# Design review: a nanobody against a DUF2384 domain-containing protein

The starting design was a 119-residue nanobody (VHH), modelled against a mostly helical surface of a DUF2384 domain-containing protein from Pseudomonadota. All structures and outcomes described here were computed, and none was measured in an experiment.

Target sequence: MDLRWTAFAAICHEEFHRCAFPAELVAACGGHEDIAWATYFHLRGDALAWLSREVPALDGDTPESLLGADQADAVRHCLWSMPC

Starting binder: QLQLVESGGGLVQAGGSLRLSCTASGRVHVMGWFRQGPGKEREFVALIFWGKDTTYYADSVKGRFTISRDNAKNTLYLQMNSLKSEDTAVYYCAALELGYNFKNSKEYWGKGTRVTVSS

Predicted starting complex, target first:
Amino acid sequence: MDLRWTAFAAICHEEFHRCAFPAELVAACGGHEDIAWATYFHLRGDALAWLSREVPALDGDTPESLLGADQADAVRHCLWSMPC
Amino acid sequence: QLQLVESGGGLVQAGGSLRLSCTASGRVHVMGWFRQGPGKEREFVALIFWGKDTTYYADSVKGRFTISRDNAKNTLYLQMNSLKSEDTAVYYCAALELGYNFKNSKEYWGKGTRVTVSS
């Protein structure tokens, strides 16, 4: 990932202290802390549920299935493209 | 066009230290360091937000590397301590000039400075 993603993820990290389930979310993101931060940033209380949801922007795959298939960048791209 | 000029690379023994510098020719909002080792993909090292000086580090360098800046000189630094052979790489300075949002940002890269850590 480039500097744009890394800077975006760092901004999301600023908000991550508000997450009531940080360790659970990081684990659900396969240990990808940057993805956990961005997922919470966009989804807040829905973050865990979103990871199990079939997402149209991911061609109907779940974020969890792509993370398990070593396709973390597809999930990053999805999160980066969401409106802020 | 915004220019980024790195310096401070060199040959150092394991356990040693180096300080990298990067001077920007214009206004930047975020600066950082990336590195590319032999036969490897470029990876994130550290970044700093120019306003609040909030910093972030890759796990592999936490506690050993310190990113900082000198606003008056428009210069970014990377203090690298306790160097290991796996730190051997070309280190690239990168900068982000933010537009309205991240999609409209402009990303600039330096030519890189080589760091070699020998045993």
């Amino acid at each position: 990932m480039d500097l744009r993603w890394t800077a975006f993820a760092a901004i999301c990290h600023e908000e991550f202290h508000r997450c009531a389930f940080p360790a659970e979310l990081v684990a659900a993101c396969g240990g990808h802390e940057d993805i956990a931060w961005a997922t919470y940033f966009h989804l807040r209380g829905d973050a865990l549920a979103w990871l199990s949801r079939e997402v149209p922007a991911l061609d109907g795959d779940t974020p969890e299935s792509l993370l398990g298939a070593d396709q973390a960048d597809a999930v990053r791209h999805c999160l980066w493209s969401m409106p802020c | 066009q915004l220019q980024l000029v790195e310096s401070g690379g060199g040959l150092v023994q394991a356990g040693g230290s180096l300080r990298l510098s990067c001077t920007a020719s214009g206004r930047v909002h975020v600066m950082g360091w990336f590195r590319q080792g032999p036969g490897k993909e470029r990876e994130f090292v550290a970044l700093i937000f120019w306003g609040k000086d909030t910093t972030y580090y890759a796990d592999s360098v936490k506690g050993r590397f310190t990113i900082s800046r000198d606003n008056a000189k428009n210069t970014l630094y990377l203090q690298m301590n306790s160097l290991k052979s796996e730190d051997t790489a070309v280190y690239y300075c990168a900068a982000l000039e933010l537009g309205y949002n991240f999609k409209n940002s402009k990303e600039y890269w330096g030519k890189g400075t080589r760091v070699t850590v020998s045993s």

Residues are numbered sequentially along each chain, not by an antibody scheme. The binder sat mainly along the target's N-terminal helix. Its Phe34, Leu96 and Glu107 gathered around target Leu3, and Glu107 formed a salt bridge with target Arg4. Binder Phe44 and Leu47 lay against target Thr6, while binder Val30, Phe49, Tyr56 and Phe102 covered the helix from Ala7 to His13. Binder Lys103 reached across to target Trp80 and Ser81.

## 1. F102R+S105T

The first mutant carried F102R+S105T, which was predicted to hurt binding relative to the start. Binder Phe102 had rested on target Ala7, Phe8 and Ile11, and the backbone of Ser105 had hydrogen-bonded to target Arg4. The mutant could not be placed reliably, so its contacts were unknown. A charged arginine plausibly suited that nonpolar patch poorly, although its effect could not be separated from the threonine's. Neither change was kept.

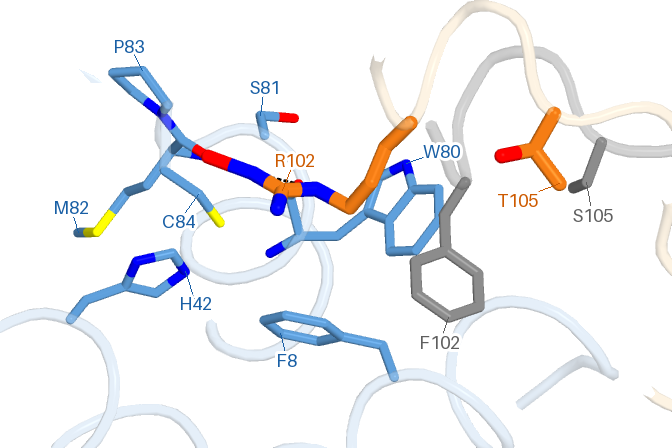
F102R+S105T near target Phe8, His42 and Trp80 to Cys84, with old side chains in gray, new ones in orange and target residues in blue. Dashes in these pictures mark polar contacts in a single prediction; the text follows the consensus of the predictions, so the two can differ.

## 2. L96V

The binder with L96V was predicted to underperform the running best, still the starting design. Binder Leu96 had leaned on target Leu3 and Arg4, and no dependable pose emerged with valine. Valine is shorter and branches closer to the backbone, so it may have fallen short of those residues. Leucine stayed.

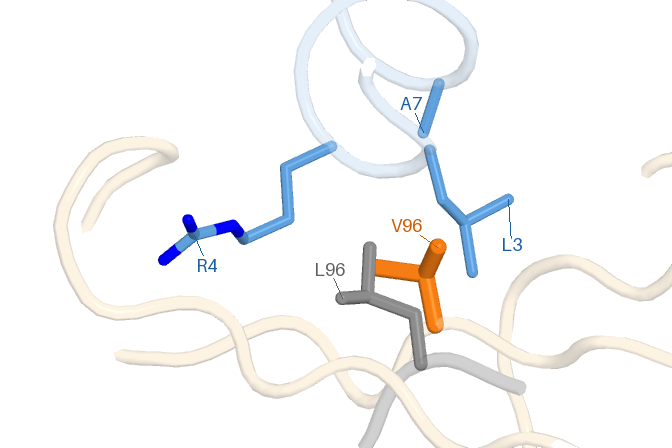
L96V beside target Leu3, Arg4 and Ala7.

## 3. Y56L

When Y56L was put into the binder, predicted affinity rose sharply. Binder Tyr56 had touched target Ala10 and His13 and hydrogen-bonded to the Ala10 backbone. Leucine gave up that bond and His13, kept Ala10 and reached target Trp37. Nearby, binder Lys52 gained a salt bridge to target Glu14, while Thr54 hydrogen-bonded to the same glutamate and met Ala10. Binder Glu107 lost its hydrogen bond to the target's Arg4 backbone.

A compact nonpolar side chain probably fitted the Ala10 and Trp37 surface better and let the neighbouring loop settle against the helix. This mutant became the running best.

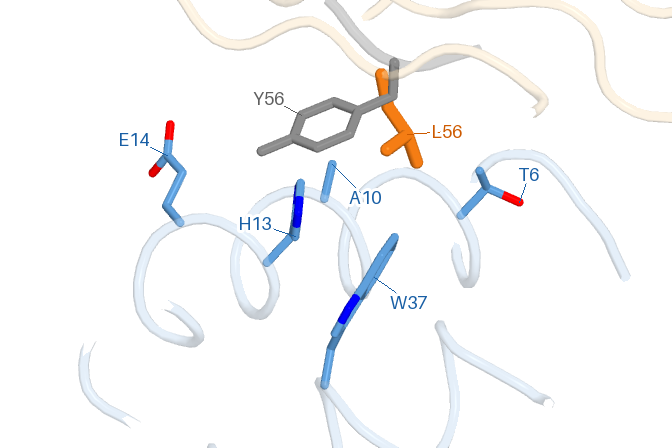
Y56L among target Thr6, Ala10, His13, Glu14 and Trp37.

## 4. F102L

Incorporating F102L boosted computed affinity. In the running best, binder Phe102 had contacted target Ala7, Phe8, Ile11 and Trp80. Leucine retained all but Ile11, and binder Thr54 slipped off target Ala10. Those losses did not explain the gain, though a smaller, more flexible hydrophobe may have sat more comfortably beside the target's aromatic rings. F102L was carried forward with Y56L.

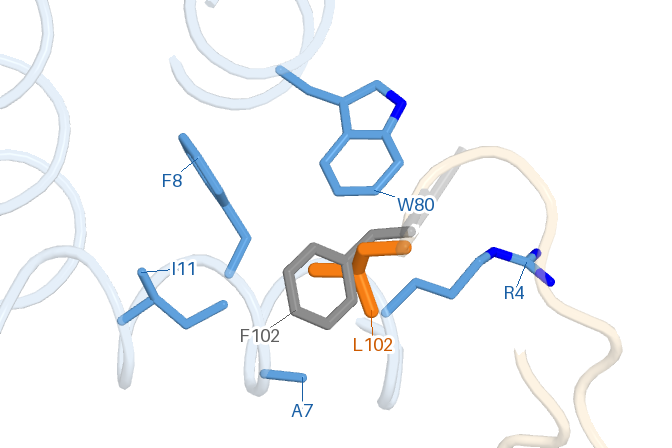
F102L with target Arg4, Ala7, Phe8, Ile11 and Trp80.

## 5. H29D+L56Y

H29D+L56Y appeared detrimental to modelled binding. Binder position 29 made no lasting contact as either histidine or aspartate. The restored Tyr56 hydrogen-bonded to target Glu14 and the Ala10 backbone but lacked leucine's contact with Trp37. The salt bridge from binder Lys52 disappeared, and Val30 and Leu47 left target Ala7. In exchange, binder Phe49 met target Ala10 and Glu107 regained the Arg4 backbone.

The result agreed with the earlier preference for leucine at 56, although Asp29 could also have contributed. Both changes were dropped.

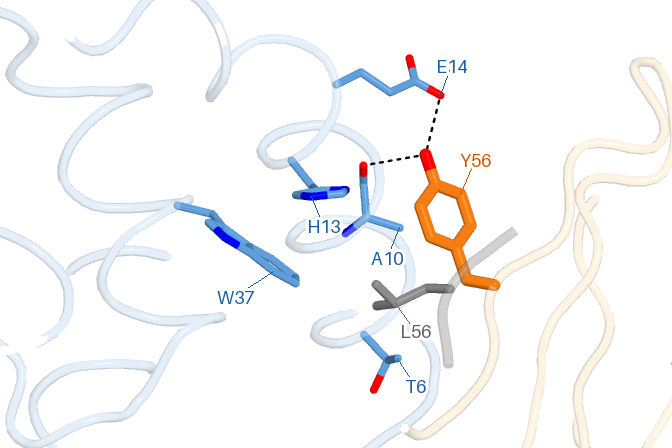
L56Y among target Thr6, Ala10, His13, Glu14 and Trp37.

## 6. E107L

With E107L applied, binding was expected to be greatly reduced. Binder Glu107 had lain against target Leu3 and paired with Arg4, despite the like charge of target Asp2 nearby. Leucine touched Leu3 and Arg4 but could form no salt bridge, and the pose shifted. Binder Tyr100 and Asn101 engaged the target's C-terminal end, while Leu47, Phe49 and Leu56 lost target Leu3, Ala7 and Trp37, respectively. The charge pair had probably helped hold the binder in register, and Glu107 was retained.

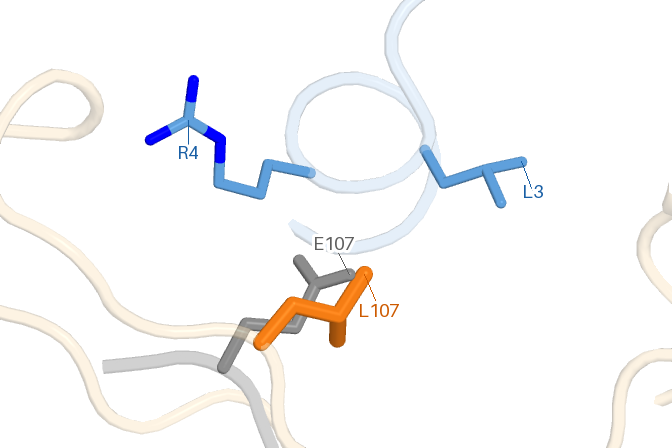
E107L at target Leu3 and Arg4, with the old binder laid onto the new pose.

## 7. L47F+F49I

Next came L47F+F49I, which was predicted to hurt binding badly. Binder Phe47 covered target Leu3, Thr6 and Ala7, just as leucine had. Ile49 held target Ile11 but lost the Ala7 contact that Phe49 had made. New contacts from binder Ala94 and Trp109 to target Leu3 did not compensate. Crowding at 47, reduced coverage at 49 or both could have been responsible. The pair was set aside.

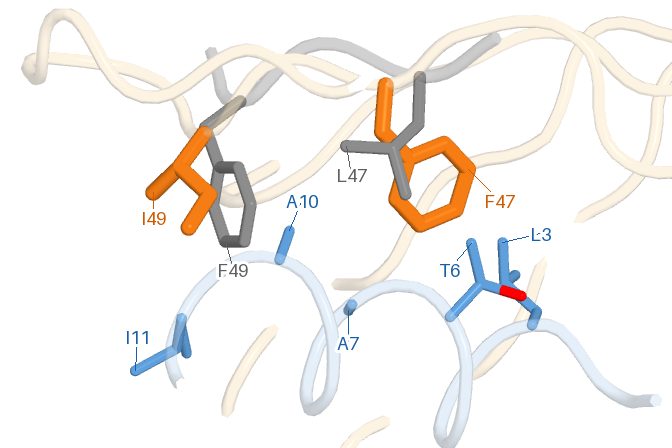
L47F+F49I along target Leu3, Thr6, Ala7, Ala10 and Ile11.

## 8. L96V

The binder with L96V, this time alongside Leu56 and Leu102, fell far short of the running best in predicted binding. Binder Leu96 had still been contacting target Leu3 and Arg4, and the valine mutant again had no trustworthy placement. The improvements elsewhere had apparently not relieved the need for leucine's reach, so it stayed.

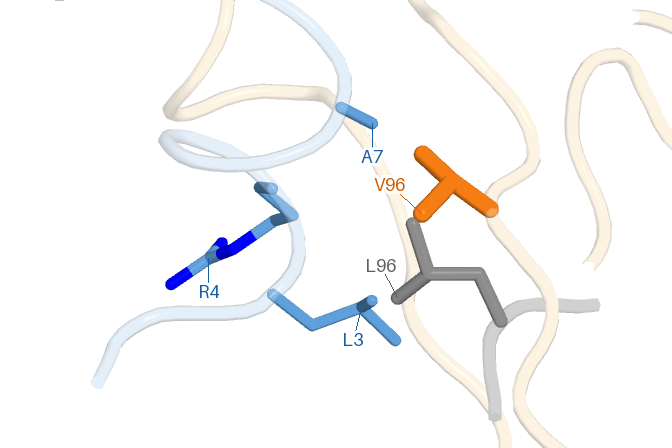
L96V next to target Leu3, Arg4 and Ala7.

## 9. G51E+K52N

When G51E+K52N went into the binder, computed affinity rose. Position 51 made no persistent target contact before or after, and Asn52 gave up the salt bridge that Lys52 had made with target Glu14. The gains lay elsewhere: binder Phe49 met target Ala10, Ala94 met target Leu3, and Glu107 hydrogen-bonded to the target's Arg4 backbone. Binder Leu47 lost target Ala7.

The changed residues' own contacts did not explain the improvement. An altered loop shape may have seated the rest of the binder better, but neither change could be credited alone. Both joined the running best.

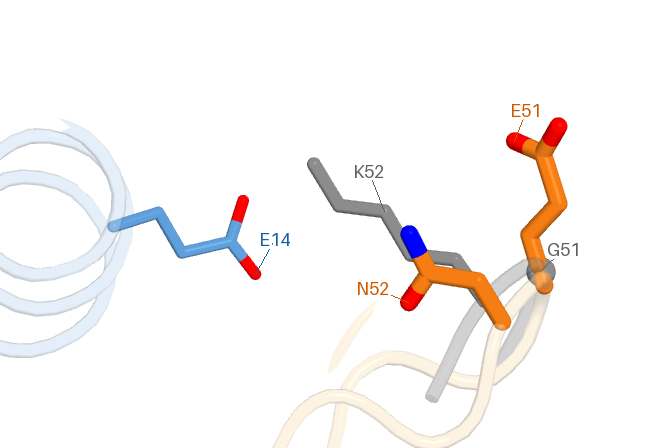
G51E+K52N with target Glu14.

## 10. M31L+G32L

Incorporating M31L+G32L cut predicted affinity steeply. Binder Met31 and Gly32 had each only grazed target Leu3. Leu31 had no regular contact, whereas Leu32 pressed against Leu3, as did binder Trp109. Meanwhile binder Phe34, Leu47 and Phe49 lost target Asp2, Leu3 and Ala10, respectively. A side chain in place of glycine may have displaced these neighbours, although losing methionine could also have mattered. Neither change was carried forward.

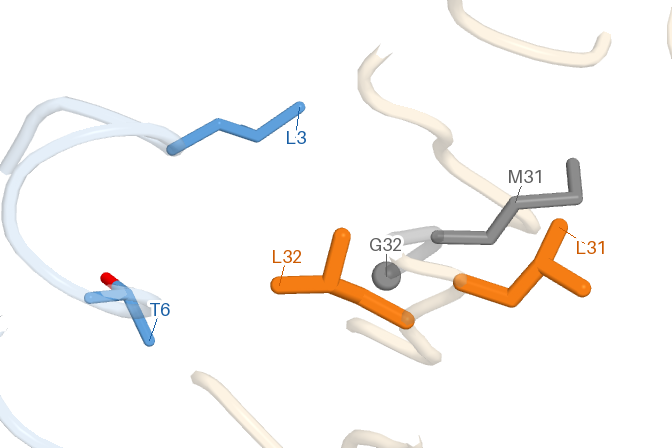
M31L+G32L near target Leu3 and Thr6.

## 11. L47Q+S105W

L47Q+S105W appeared highly detrimental to computed binding. Binder Leu47 had rested against target Leu3 and Thr6, while Ser105 had only brushed target Arg4. The mutant's position was too uncertain to assign contacts. Polar glutamine may have weakened a largely nonpolar contact, or tryptophan may have been too bulky beside Arg4. The running best stood.

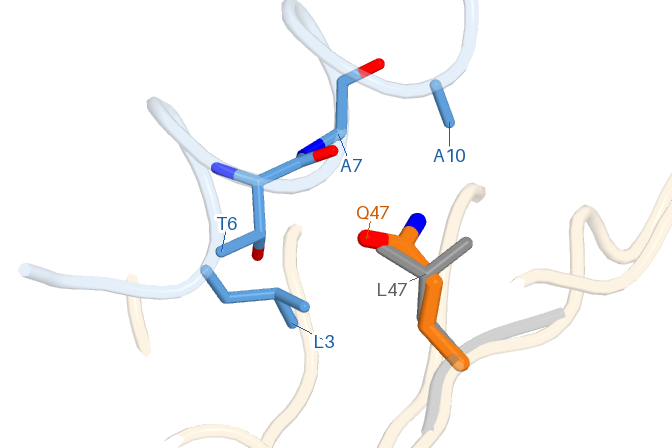
L47Q with target Leu3, Thr6, Ala7 and Ala10, the mutant laid onto the earlier design's pose.

## 12. V30Y

With V30Y applied, modelled binding was much weaker. Binder Val30 had made only glancing contact with target Leu3 and Ala7. Tyrosine settled on Ala7, as did binder Leu47, and Ser105 gained a hydrogen bond to target Arg4. However, binder Phe34, Leu47 and Phe49 lost target Asp2, Leu3 and Ala7, respectively. The large ring seemed to make its contact at the expense of the surrounding fit, and valine was kept.

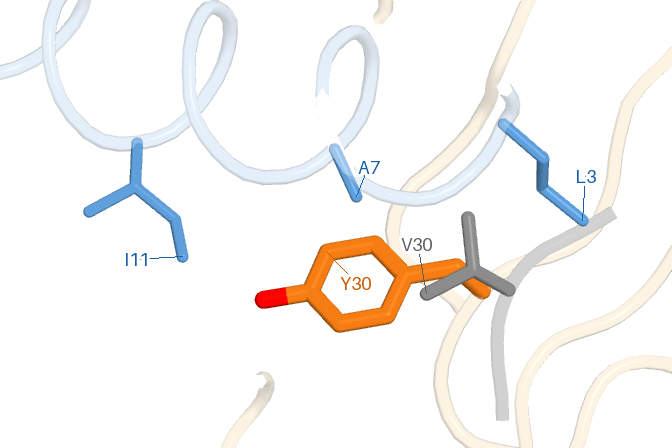
V30Y beside target Leu3, Ala7 and Ile11.

## 13. E107L

E107L came up again, now on the binder carrying Glu51 and Asn52, and was predicted to hurt binding severely. Here binder Glu107 had touched target Asp2 and Leu3, hydrogen-bonded to the backbones of Leu3 and Arg4, and formed the Arg4 salt bridge. The mutant yielded no reliable pose. A carboxylate suits the exposed backbone NH groups at the start of a helix, so leucine probably forfeited that interaction along with the charge pair. Glutamate remained.

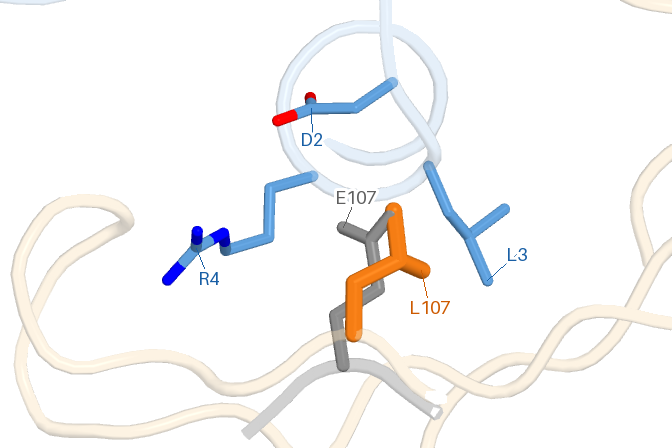
E107L at target Asp2, Leu3 and Arg4, with the mutant superimposed on the earlier design's pose.

## 14. S105E+E107W

The binder with S105E+E107W was predicted to trail the running best by a wide margin. The changes replaced a serine at the fringe of target Arg4 and the glutamate that had bonded to target Leu3 and Arg4. No convincing arrangement of the complex emerged. As with E107L, losing the carboxylate at 107 was a likely cause, and an acid at 105 did not rescue this combination. Both changes were discarded.

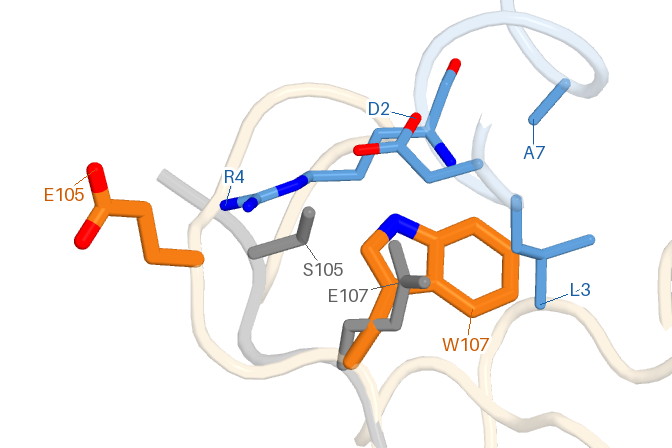
S105E+E107W near target Asp2, Leu3, Arg4 and Ala7, with the mutant laid onto the earlier design's pose.

## 15. L96F

When L96F was introduced, expected affinity fell sharply. Binder Leu96 had fitted against target Leu3 and Arg4, but the phenylalanine mutant could not be positioned with confidence. Together with the valine results, this suggested a site selective for shape, where neither a shorter nor a bulkier hydrophobe could stand in. Leu96 was retained.

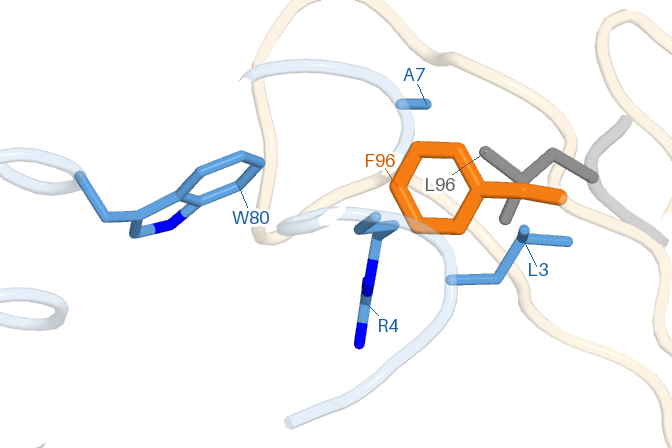
L96F with target Leu3, Arg4, Ala7 and Trp80, the mutant overlaid on the earlier design's pose.

## 16. T54S

Incorporating T54S left predicted affinity about the same. Binder Thr54 had both hydrogen-bonded to target Glu14 and rested against it, and serine preserved only the hydrogen bond. Threonine's extra methyl group therefore seemed to contribute little. The change was not adopted.

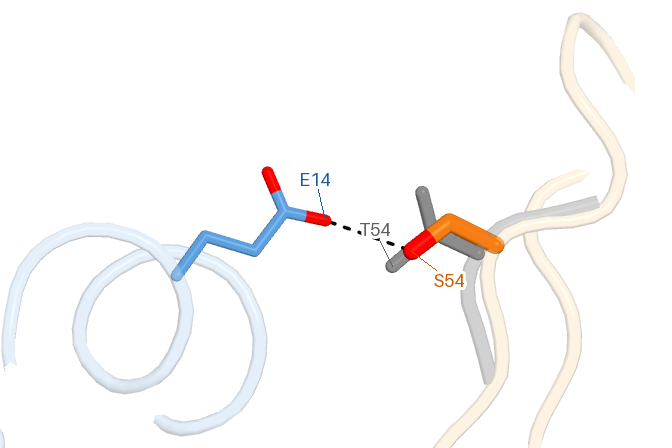
T54S beside target Glu14.

## The final design

The best design overall was mutant 9, which carried G51E+K52N+Y56L+F102L. It was predicted to bind far better than the start, although its interface was modelled with only moderate confidence.

Final binder: QLQLVESGGGLVQAGGSLRLSCTASGRVHVMGWFRQGPGKEREFVALIFWENDTTLYADSVKGRFTISRDNAKNTLYLQMNSLKSEDTAVYYCAALELGYNLKNSKEYWGKGTRVTVSS

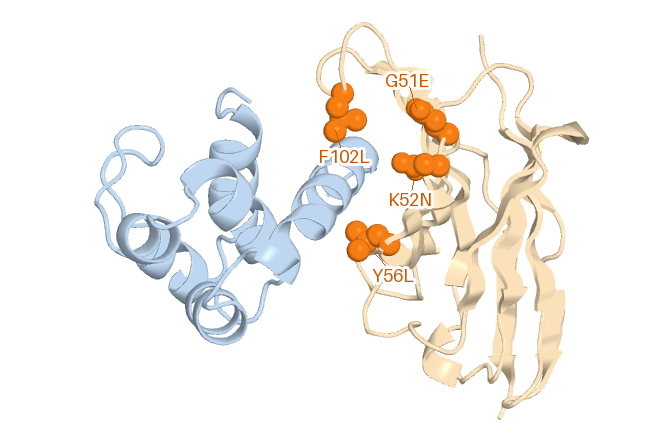
The whole final complex, with the target in pale blue, the binder in pale orange and the side chains that differ from the start as orange spheres.

## What this target wants from a binder

The predictions favored a close nonpolar fit along the target's N-terminal helix, anchored by binder Glu107 at target Leu3 and Arg4. Every mutant lacking that glutamate fared far worse, despite its proximity to target Asp2.

Leucine was preferred to the alternatives tried at binder position 96 against target Leu3 and Arg4, at 56 against Ala10 and Trp37, and at 102 against Ala7, Phe8 and Trp80. Binder Phe34, Phe44, Leu47, Phe49 and Ala94 completed the nonpolar face, and Lys103 bonded to the backbones of target Trp80 and Met82, though none of these was varied alone. At binder position 54, either threonine or serine served target Glu14. Binder Glu51 and Asn52 were favored as a pair, even at the cost of a salt bridge.

The predictions argued against an aromatic ring at binder position 56 or 96, tyrosine at 30 and valine at 96. Added bulk at 32, 47 or 105, glutamine at 47, isoleucine at 49 and arginine at 102 were also suspect, but only on the evidence of paired changes. Overall, the predictions favored keeping the acidic anchor and covering the helix with hydrophobic side chains that left room for their neighbours.